An acidic protein surface broken by exposed hydrophobic side chains poses a mixed problem: a binder has to cover the greasy patches without stranding the neighbouring charges and backbone groups away from water. Such was the site on the target here, a CdiI immunity protein domain-containing protein from Streptomyces buecherae. All structures and changes in binding were computed, and none was confirmed by measurement.

Target sequence: MDGAGVRTLTSLVRCEGGNVASLVERARVVSGGLIEEVVYFTRADAVDVLIQFLAGQLSADDFSDWAEAVHVLDTIGVEEDFDDLLIQFLFEISTPELFWEVNEDVGRRWLDRMRPSM

Starting minibinder, 85 residues: SSKEAREFGKATIKVEDRIIEVGKTDPNVSPEDAKVLIYLFANAIMKYEPRNLEELLAVAKEHPEDFEKYAGVMIRVLNEVIAAQ

Predicted starting complex, target first:
Amino acid sequence: MDGAGVRTLTSLVRCEGGNVASLVERARVVSGGLIEEVVYFTRADAVDVLIQFLAGQLSADDFSDWAEAVHVLDTIGVEEDFDDLLIQFLFEISTPELFWEVNEDVGRRWLDRMRPSM
Amino acid sequence: SSKEAREFGKATIKVEDRIIEVGKTDPNVSPEDAKVLIYLFANAIMKYEPRNLEELLAVAKEHPEDFEKYAGVMIRVLNEVIAAQ
């Protein structure tokens, strides 16, 4: 994958640019059928997107769509040693019908879990 | 394991997508029927905690009453998604 493809995936994991549908579609195109992890989703990325959601910059539906894309794309790995935490986060946010409605309470609880005890 | 959990999550999304498609394309399954089935599917996952779709298929065969009148549709969809894996 070239540098433009890496920047596209990076923009998705950080949820940059305010248009989730566009981010997801572009990420699918550059990923194609690749099964190689190219970029890594981190706790810092999760915190940033949770803050966007809690600030009202990201609707619950868009947050769920973002989480689904980050979860299912084989080109996106997760931060070493935090895969159980980050995969559970992505699964819960992407499938509210299986867990909880994606609301401020859920967002705050996940934000607390992502940040180290400080 | 985290890899097993990730694969199960992907699989549940494929099942939900297929149920929605069936609600649009099967004359015997309305979009409203599809919504009910997605709800029953989610309840079965919470109740039985399957690790993969094969375990959920076994649940649907053993406990068809948990899927009400949609057990046949559920079994069909699970077989289709499992076969495509």

The binder met the target through its first two helices. Each round altered the working design, meaning the best one so far, and was compared with it.

The first round changed arginine 6 to glutamate and phenylalanine 8 to leucine, and binding was predicted to weaken. On helix 1, Arg6 had hydrogen-bonded to the target's backbone at Val70, His71 and Ile76, while Phe8 had no consistent contact. The variant could not be placed reliably. Losing arginine's hydrogen-bond donors was a plausible cause, but the two replacements were not tested separately.

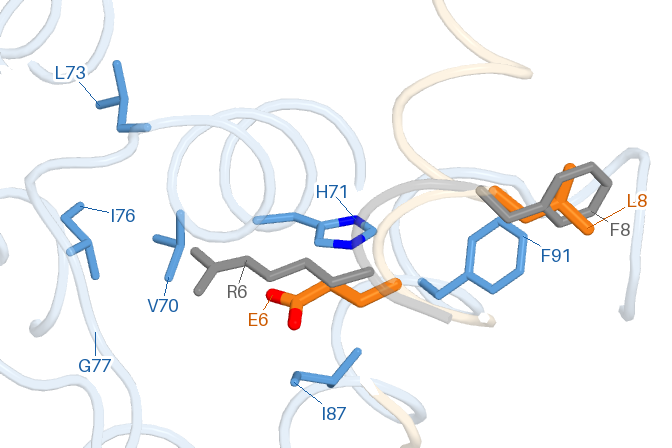
Arginine 6 to glutamate and phenylalanine 8 to leucine, overlaid on the earlier pose, with old side chains gray, new ones orange, and target residues including Val70, His71 and Ile76 blue. Dashes in these pictures mark polar contacts in a single prediction; the text goes by what most predictions agree on, which may be fewer bonds.

With glutamate 16 changed to arginine, the model gave a far superior binder. Glu16, on helix 1, had held its negative charge close to the target's Glu97. Arg16 instead formed salt bridges with Glu68 and Glu97 and hydrogen-bonded to the backbone of Ser94, apparently turning repulsion into attraction. This became the working design.

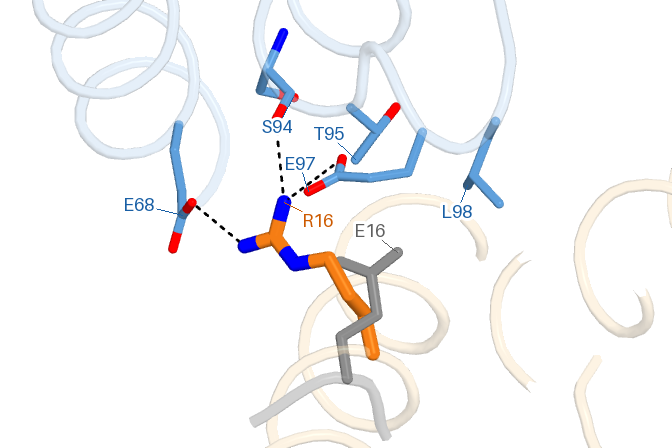
Glutamate 16 to arginine, with target Glu68, Ser94 and Glu97.

Changing phenylalanine 41 to methionine appeared inconsequential for predicted binding. The ring, on helix 2, had rested against the target's Leu98, which methionine only grazed. Close aromatic packing therefore seemed dispensable here, but with nothing gained, Phe41 stayed.

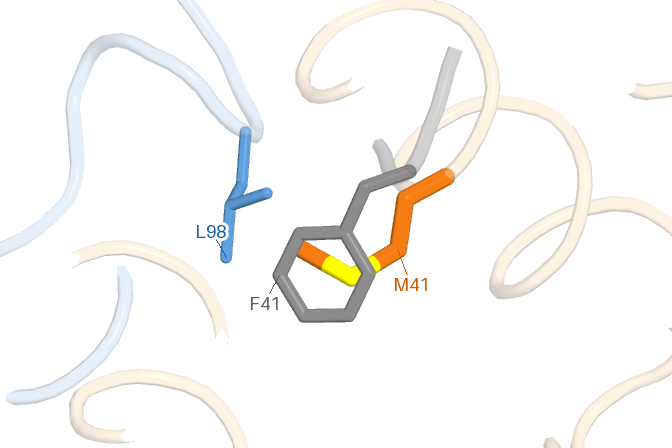
Phenylalanine 41 to methionine, beside target Leu98.

Changing threonine 12 to valine together with glycine 72 to proline left computed binding about the same. Valine, similar in shape to threonine, kept helix 1's contact with the target's Phe91. Binder position 72, in helix 4, had no lasting contact with the target in either form. Neither replacement was kept.

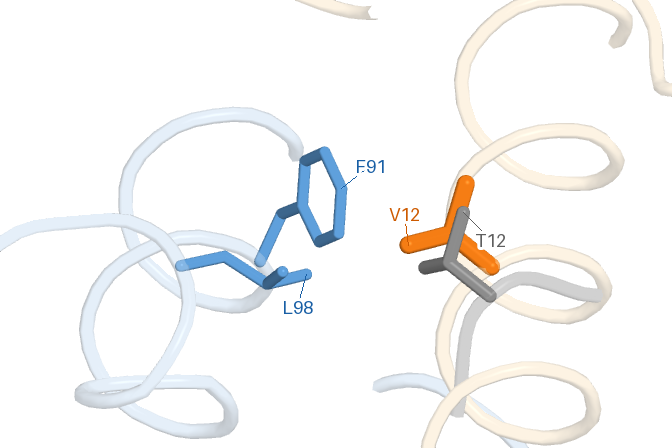
Threonine 12 to valine, with target Phe91 and Leu98.

When alanine 42 was changed to leucine, binding was expected to weaken greatly. This helix 2 position still touched the target's Leu98, but the binder's Ile38 lost contact with Glu97, and its Phe41 with Leu98. The larger side chain probably propped the helix away from the target loop.

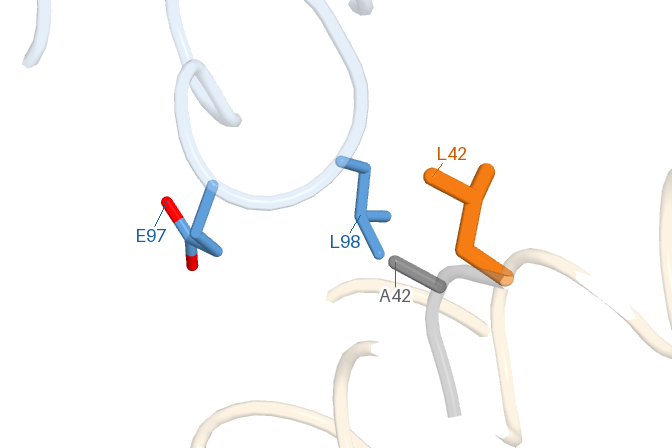
Alanine 42 to leucine, with target Glu97 and Leu98.

With alanine 42 changed to aspartate, the binder was predicted to be far inferior. No trustworthy bound arrangement emerged, so the new contacts were unknown. A carboxylate would presumably suit neither the target's hydrophobic Leu98, which alanine had touched, nor the acidic Glu97 beside it.

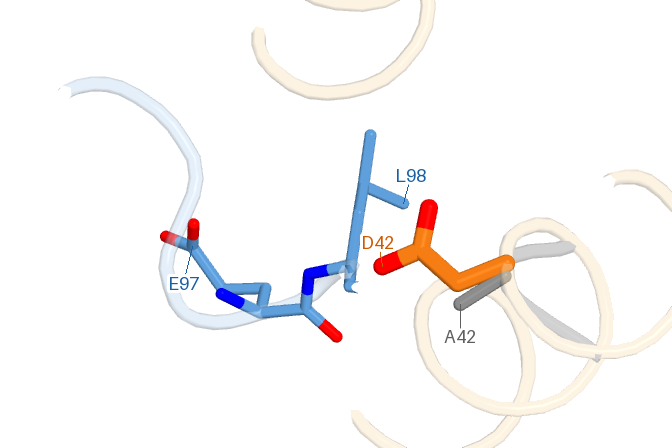
Alanine 42 to aspartate, overlaid on the earlier pose with target Glu97 and Leu98.

Changing serine 2 to asparagine appeared detrimental to modelled binding. At the start of helix 1, asparagine preserved serine's hydrogen bond and packing with the target's Asp83 and also reached Ile87. The contacts did not explain the decline, and Ser2 stayed.

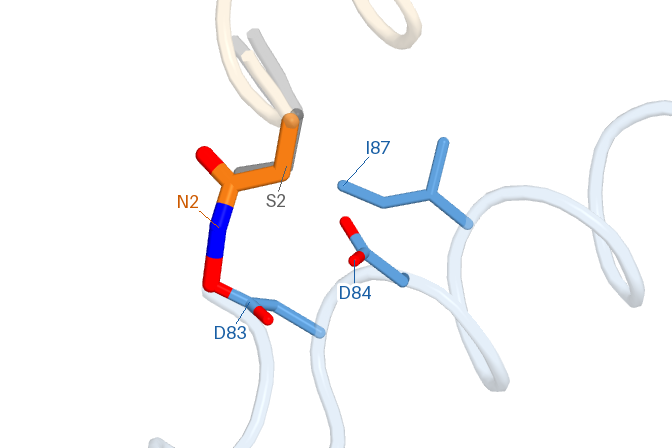
Serine 2 to asparagine, with target Asp83, Asp84 and Ile87.

Changing alanine 42 to glycine greatly strengthened predicted binding. Alanine had lain against the target's Leu98, whereas glycine merely brushed Leu98 and Phe99. However, the binder's Ile38 now reached Leu98, and its Ile45 reached Phe99. Glycine usually costs a helix some stability, but removing the methyl group seemingly let the neighbours settle closer. Gly42 joined the working design.

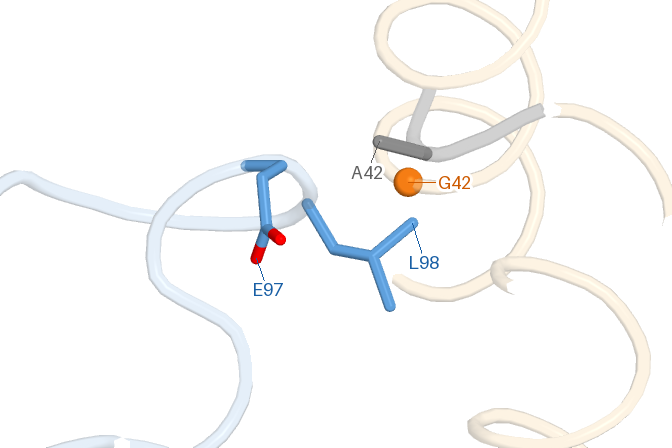
Alanine 42 to glycine, with target Glu97 and Leu98.

When phenylalanine 41 was changed to proline, computed binding fell sharply. Proline kept little of the ring's contact with the target's Leu98. Although the binder's Tyr39 gained contact with Glu97, Arg16 lost its salt bridge to that residue, and the packing just acquired by Ile38 and Ile45 disappeared. Since methionine had been tolerated, the likely cause was distortion of helix 2 by proline, which lacks the backbone amide hydrogen that helices rely on.

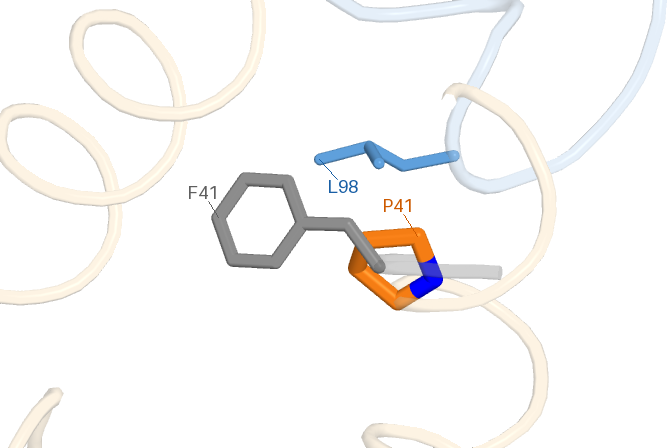
Phenylalanine 41 to proline, beside target Leu98.

With arginine 6 changed to glutamine, the model gave an inferior binder. In the working design, Arg6 hydrogen-bonded to the target's backbone at Val70, His71, Leu73 and Ile76. Glutamine still lay against His71 and Ile87 but kept only the bond to His71, and the binder's Ile38 lost contact with Leu98. A shorter, neutral amide probably could not span the carbonyls that arginine reached.

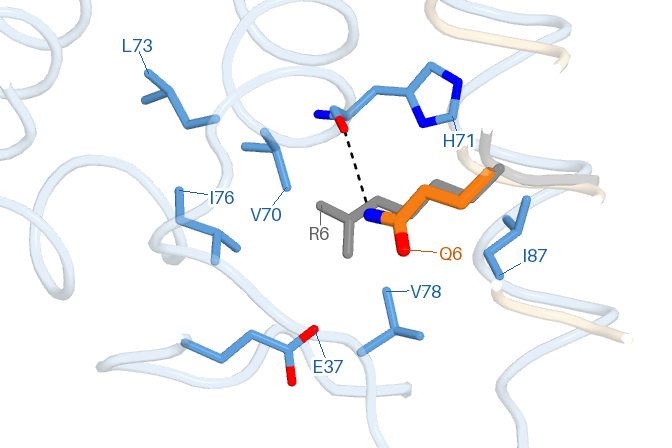
Arginine 6 to glutamine, with target Val70, His71, Leu73, Ile76 and Ile87.

Changing isoleucine 45 to valine appeared harmful to predicted binding. Ile45, on helix 2, had leaned on the target's Phe99. Valine, one carbon smaller, made no persistent contact, and the binder's Ile38 again parted from Leu98. Hydrophobic character seemed insufficient without the reach.

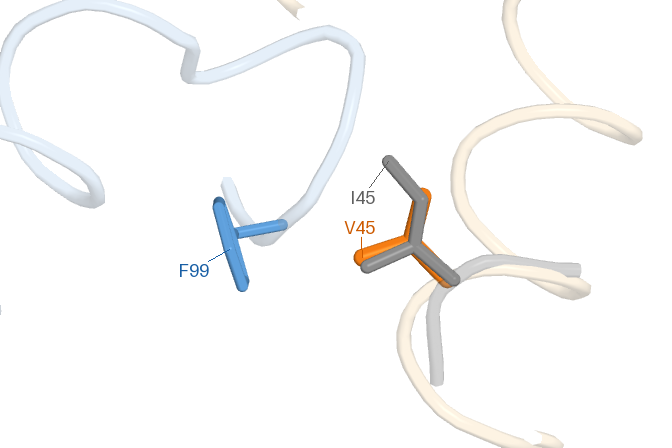
Isoleucine 45 to valine, with target Phe99.

Changing isoleucine 38 to asparagine along with tyrosine 39 to lysine strengthened modelled binding. On helix 2, Asn38 retained contact with the target's Glu97 and Leu98, while Lys39 hydrogen-bonded to the backbone of Phe99, where tyrosine had only skimmed Glu97. The binder's Arg16 also gained packing against Glu97 and Leu98, though its Ile13 lost Thr95. Polar residues may have suited this loop's edge, but neither replacement could be credited alone. Both were carried forward.

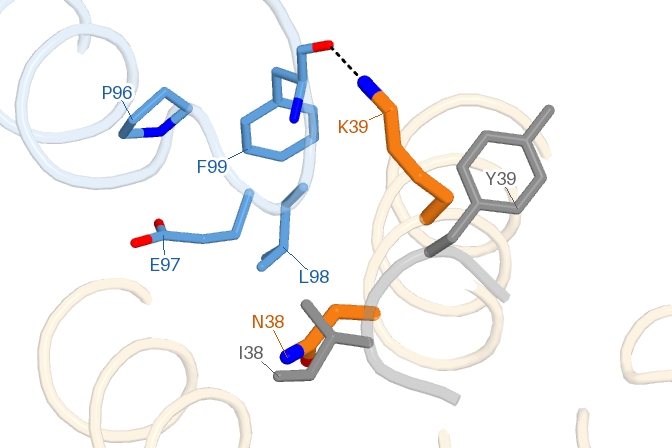
Isoleucine 38 to asparagine and tyrosine 39 to lysine, with target Glu97, Leu98 and Phe99.

When isoleucine 13 was changed to serine, binding was predicted to become much weaker. Ile13, on helix 1, had pressed against the target's Glu68. Serine scarcely reached Glu68 or Thr95, and the backbone of the binder's Arg6 lost its hydrogen bond to His71. Even glutamate offers a hydrocarbon stem for packing, and isoleucine's bulk may have steadied the helix there.

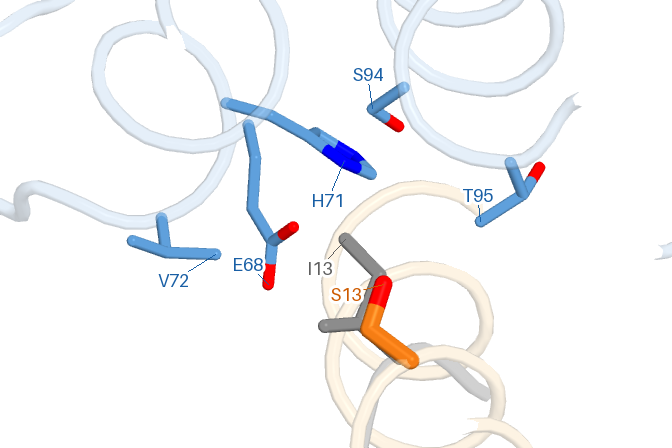
Isoleucine 13 to serine, with target Glu68, His71 and Thr95.

With lysine 39 changed to arginine, the binder was computed to be roughly equivalent. Arginine gave up the hydrogen bond to the target's Phe99 backbone and made only glancing contact with Glu97 and Leu98. That bond was thus probably not essential, although Lys39 remained in the working design.

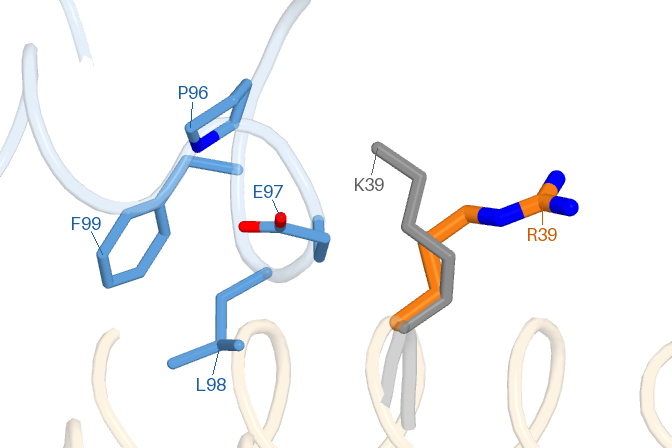
Lysine 39 to arginine, with target Glu97, Leu98 and Phe99.

Changing serine 2 to leucine appeared detrimental to predicted binding. Leucine touched the target's Asp83 and Asp84 but could not reproduce serine's hydrogen bond to Asp83, and the bond from the binder's Arg6 backbone to His71 also vanished. Because asparagine had kept the Asp83 bond and still fared worse, small size may have mattered as well as polarity.

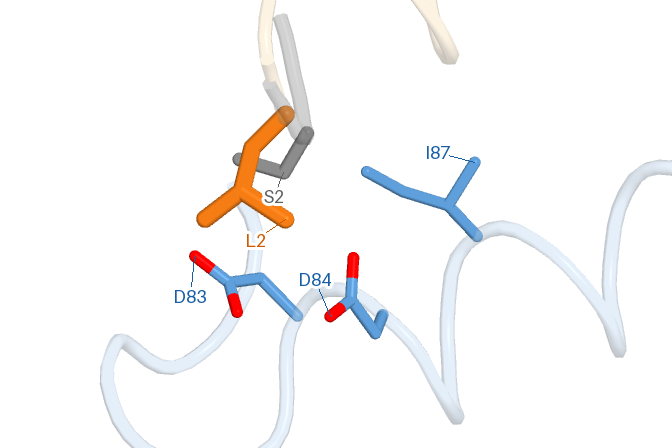
Serine 2 to leucine, with target Asp83, Asp84 and Ile87.

Returning arginine 16 to glutamate greatly weakened computed binding. The variant had no dependable placement, but glutamate could not have made arginine's salt bridges with the target's Glu68 and Glu97 and would probably have repelled both. The gains on helix 2 apparently could not compensate.

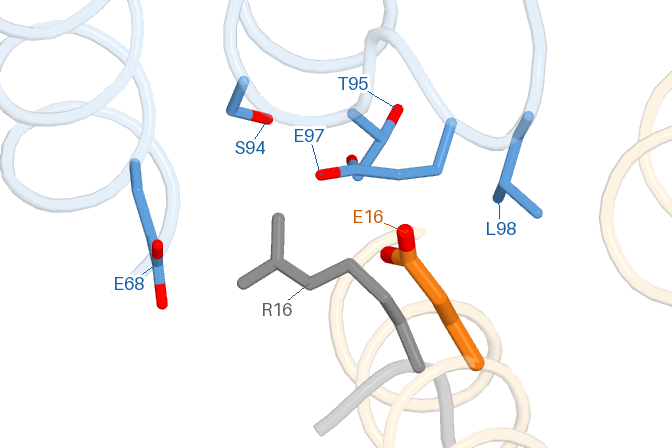
Arginine 16 to glutamate, overlaid on the earlier pose with target Glu68, Ser94 and Glu97.

When arginine 6 was changed to leucine, binding was expected to weaken. Leucine kept contact with the target's Ile87 but lost the packing against His71 and all of arginine's hydrogen bonds. Elsewhere on the binder, Ser2 gained a hydrogen bond to Asp84, Ile13 regained Thr95, and Glu7 no longer sat near the like-charged Asp74. These shifts seemingly did not repay the lost bonds, and Arg6 stayed.

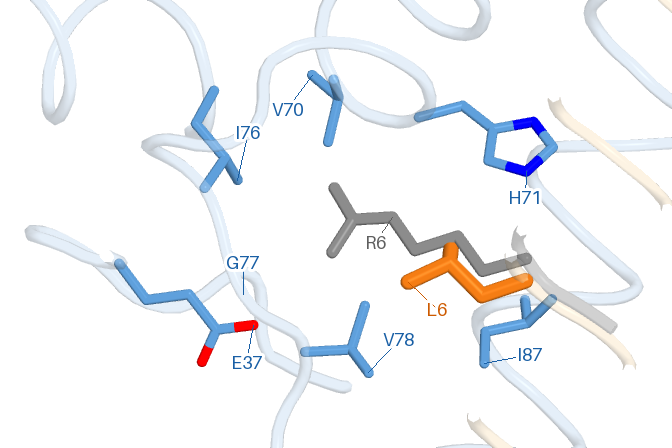
Arginine 6 to leucine, with target Val70, His71, Ile76 and Ile87.

The best design overall combined glutamate 16 to arginine, isoleucine 38 to asparagine, tyrosine 39 to lysine and alanine 42 to glycine. It was predicted to bind far better than the start, with a confidently modelled interface.

Final sequence: SSKEAREFGKATIKVRDRIIEVGKTDPNVSPEDAKVLNKLFGNAIMKYEPRNLEELLAVAKEHPEDFEKYAGVMIRVLNEVIAAQ

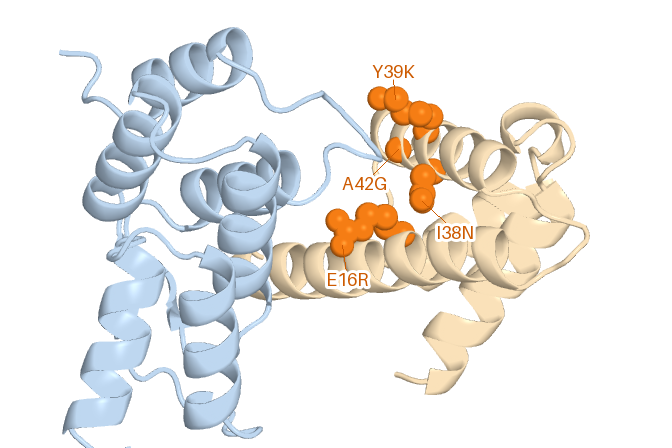
The whole final complex, with the target pale blue, the binder pale orange and the side chains that differ from the start as orange spheres.

On helix 1, the predictions favored arginine in two distinct roles: at position 6, donating hydrogen bonds to the target's backbone, and at position 16, pairing with the target's Glu68 and Glu97. They also favored a small polar serine at position 2 and isoleucine's hydrophobic bulk at position 13. The binder's Lys10 kept a salt bridge with the target's Asp74, but its importance went untested.

On helix 2, the predictions favored a close fit around the target's Leu98 and Phe99, with glycine making room at position 42 and isoleucine supplying reach at position 45. Asn38 and Lys39 helped as a pair, while arginine was tolerated at position 39 and methionine at position 41. The modelled results argued against an acid at position 16, shorter substitutes for Arg6, larger residues at positions 2 and 42, trimming Ile13 or Ile45, and proline within helix 2 at position 41.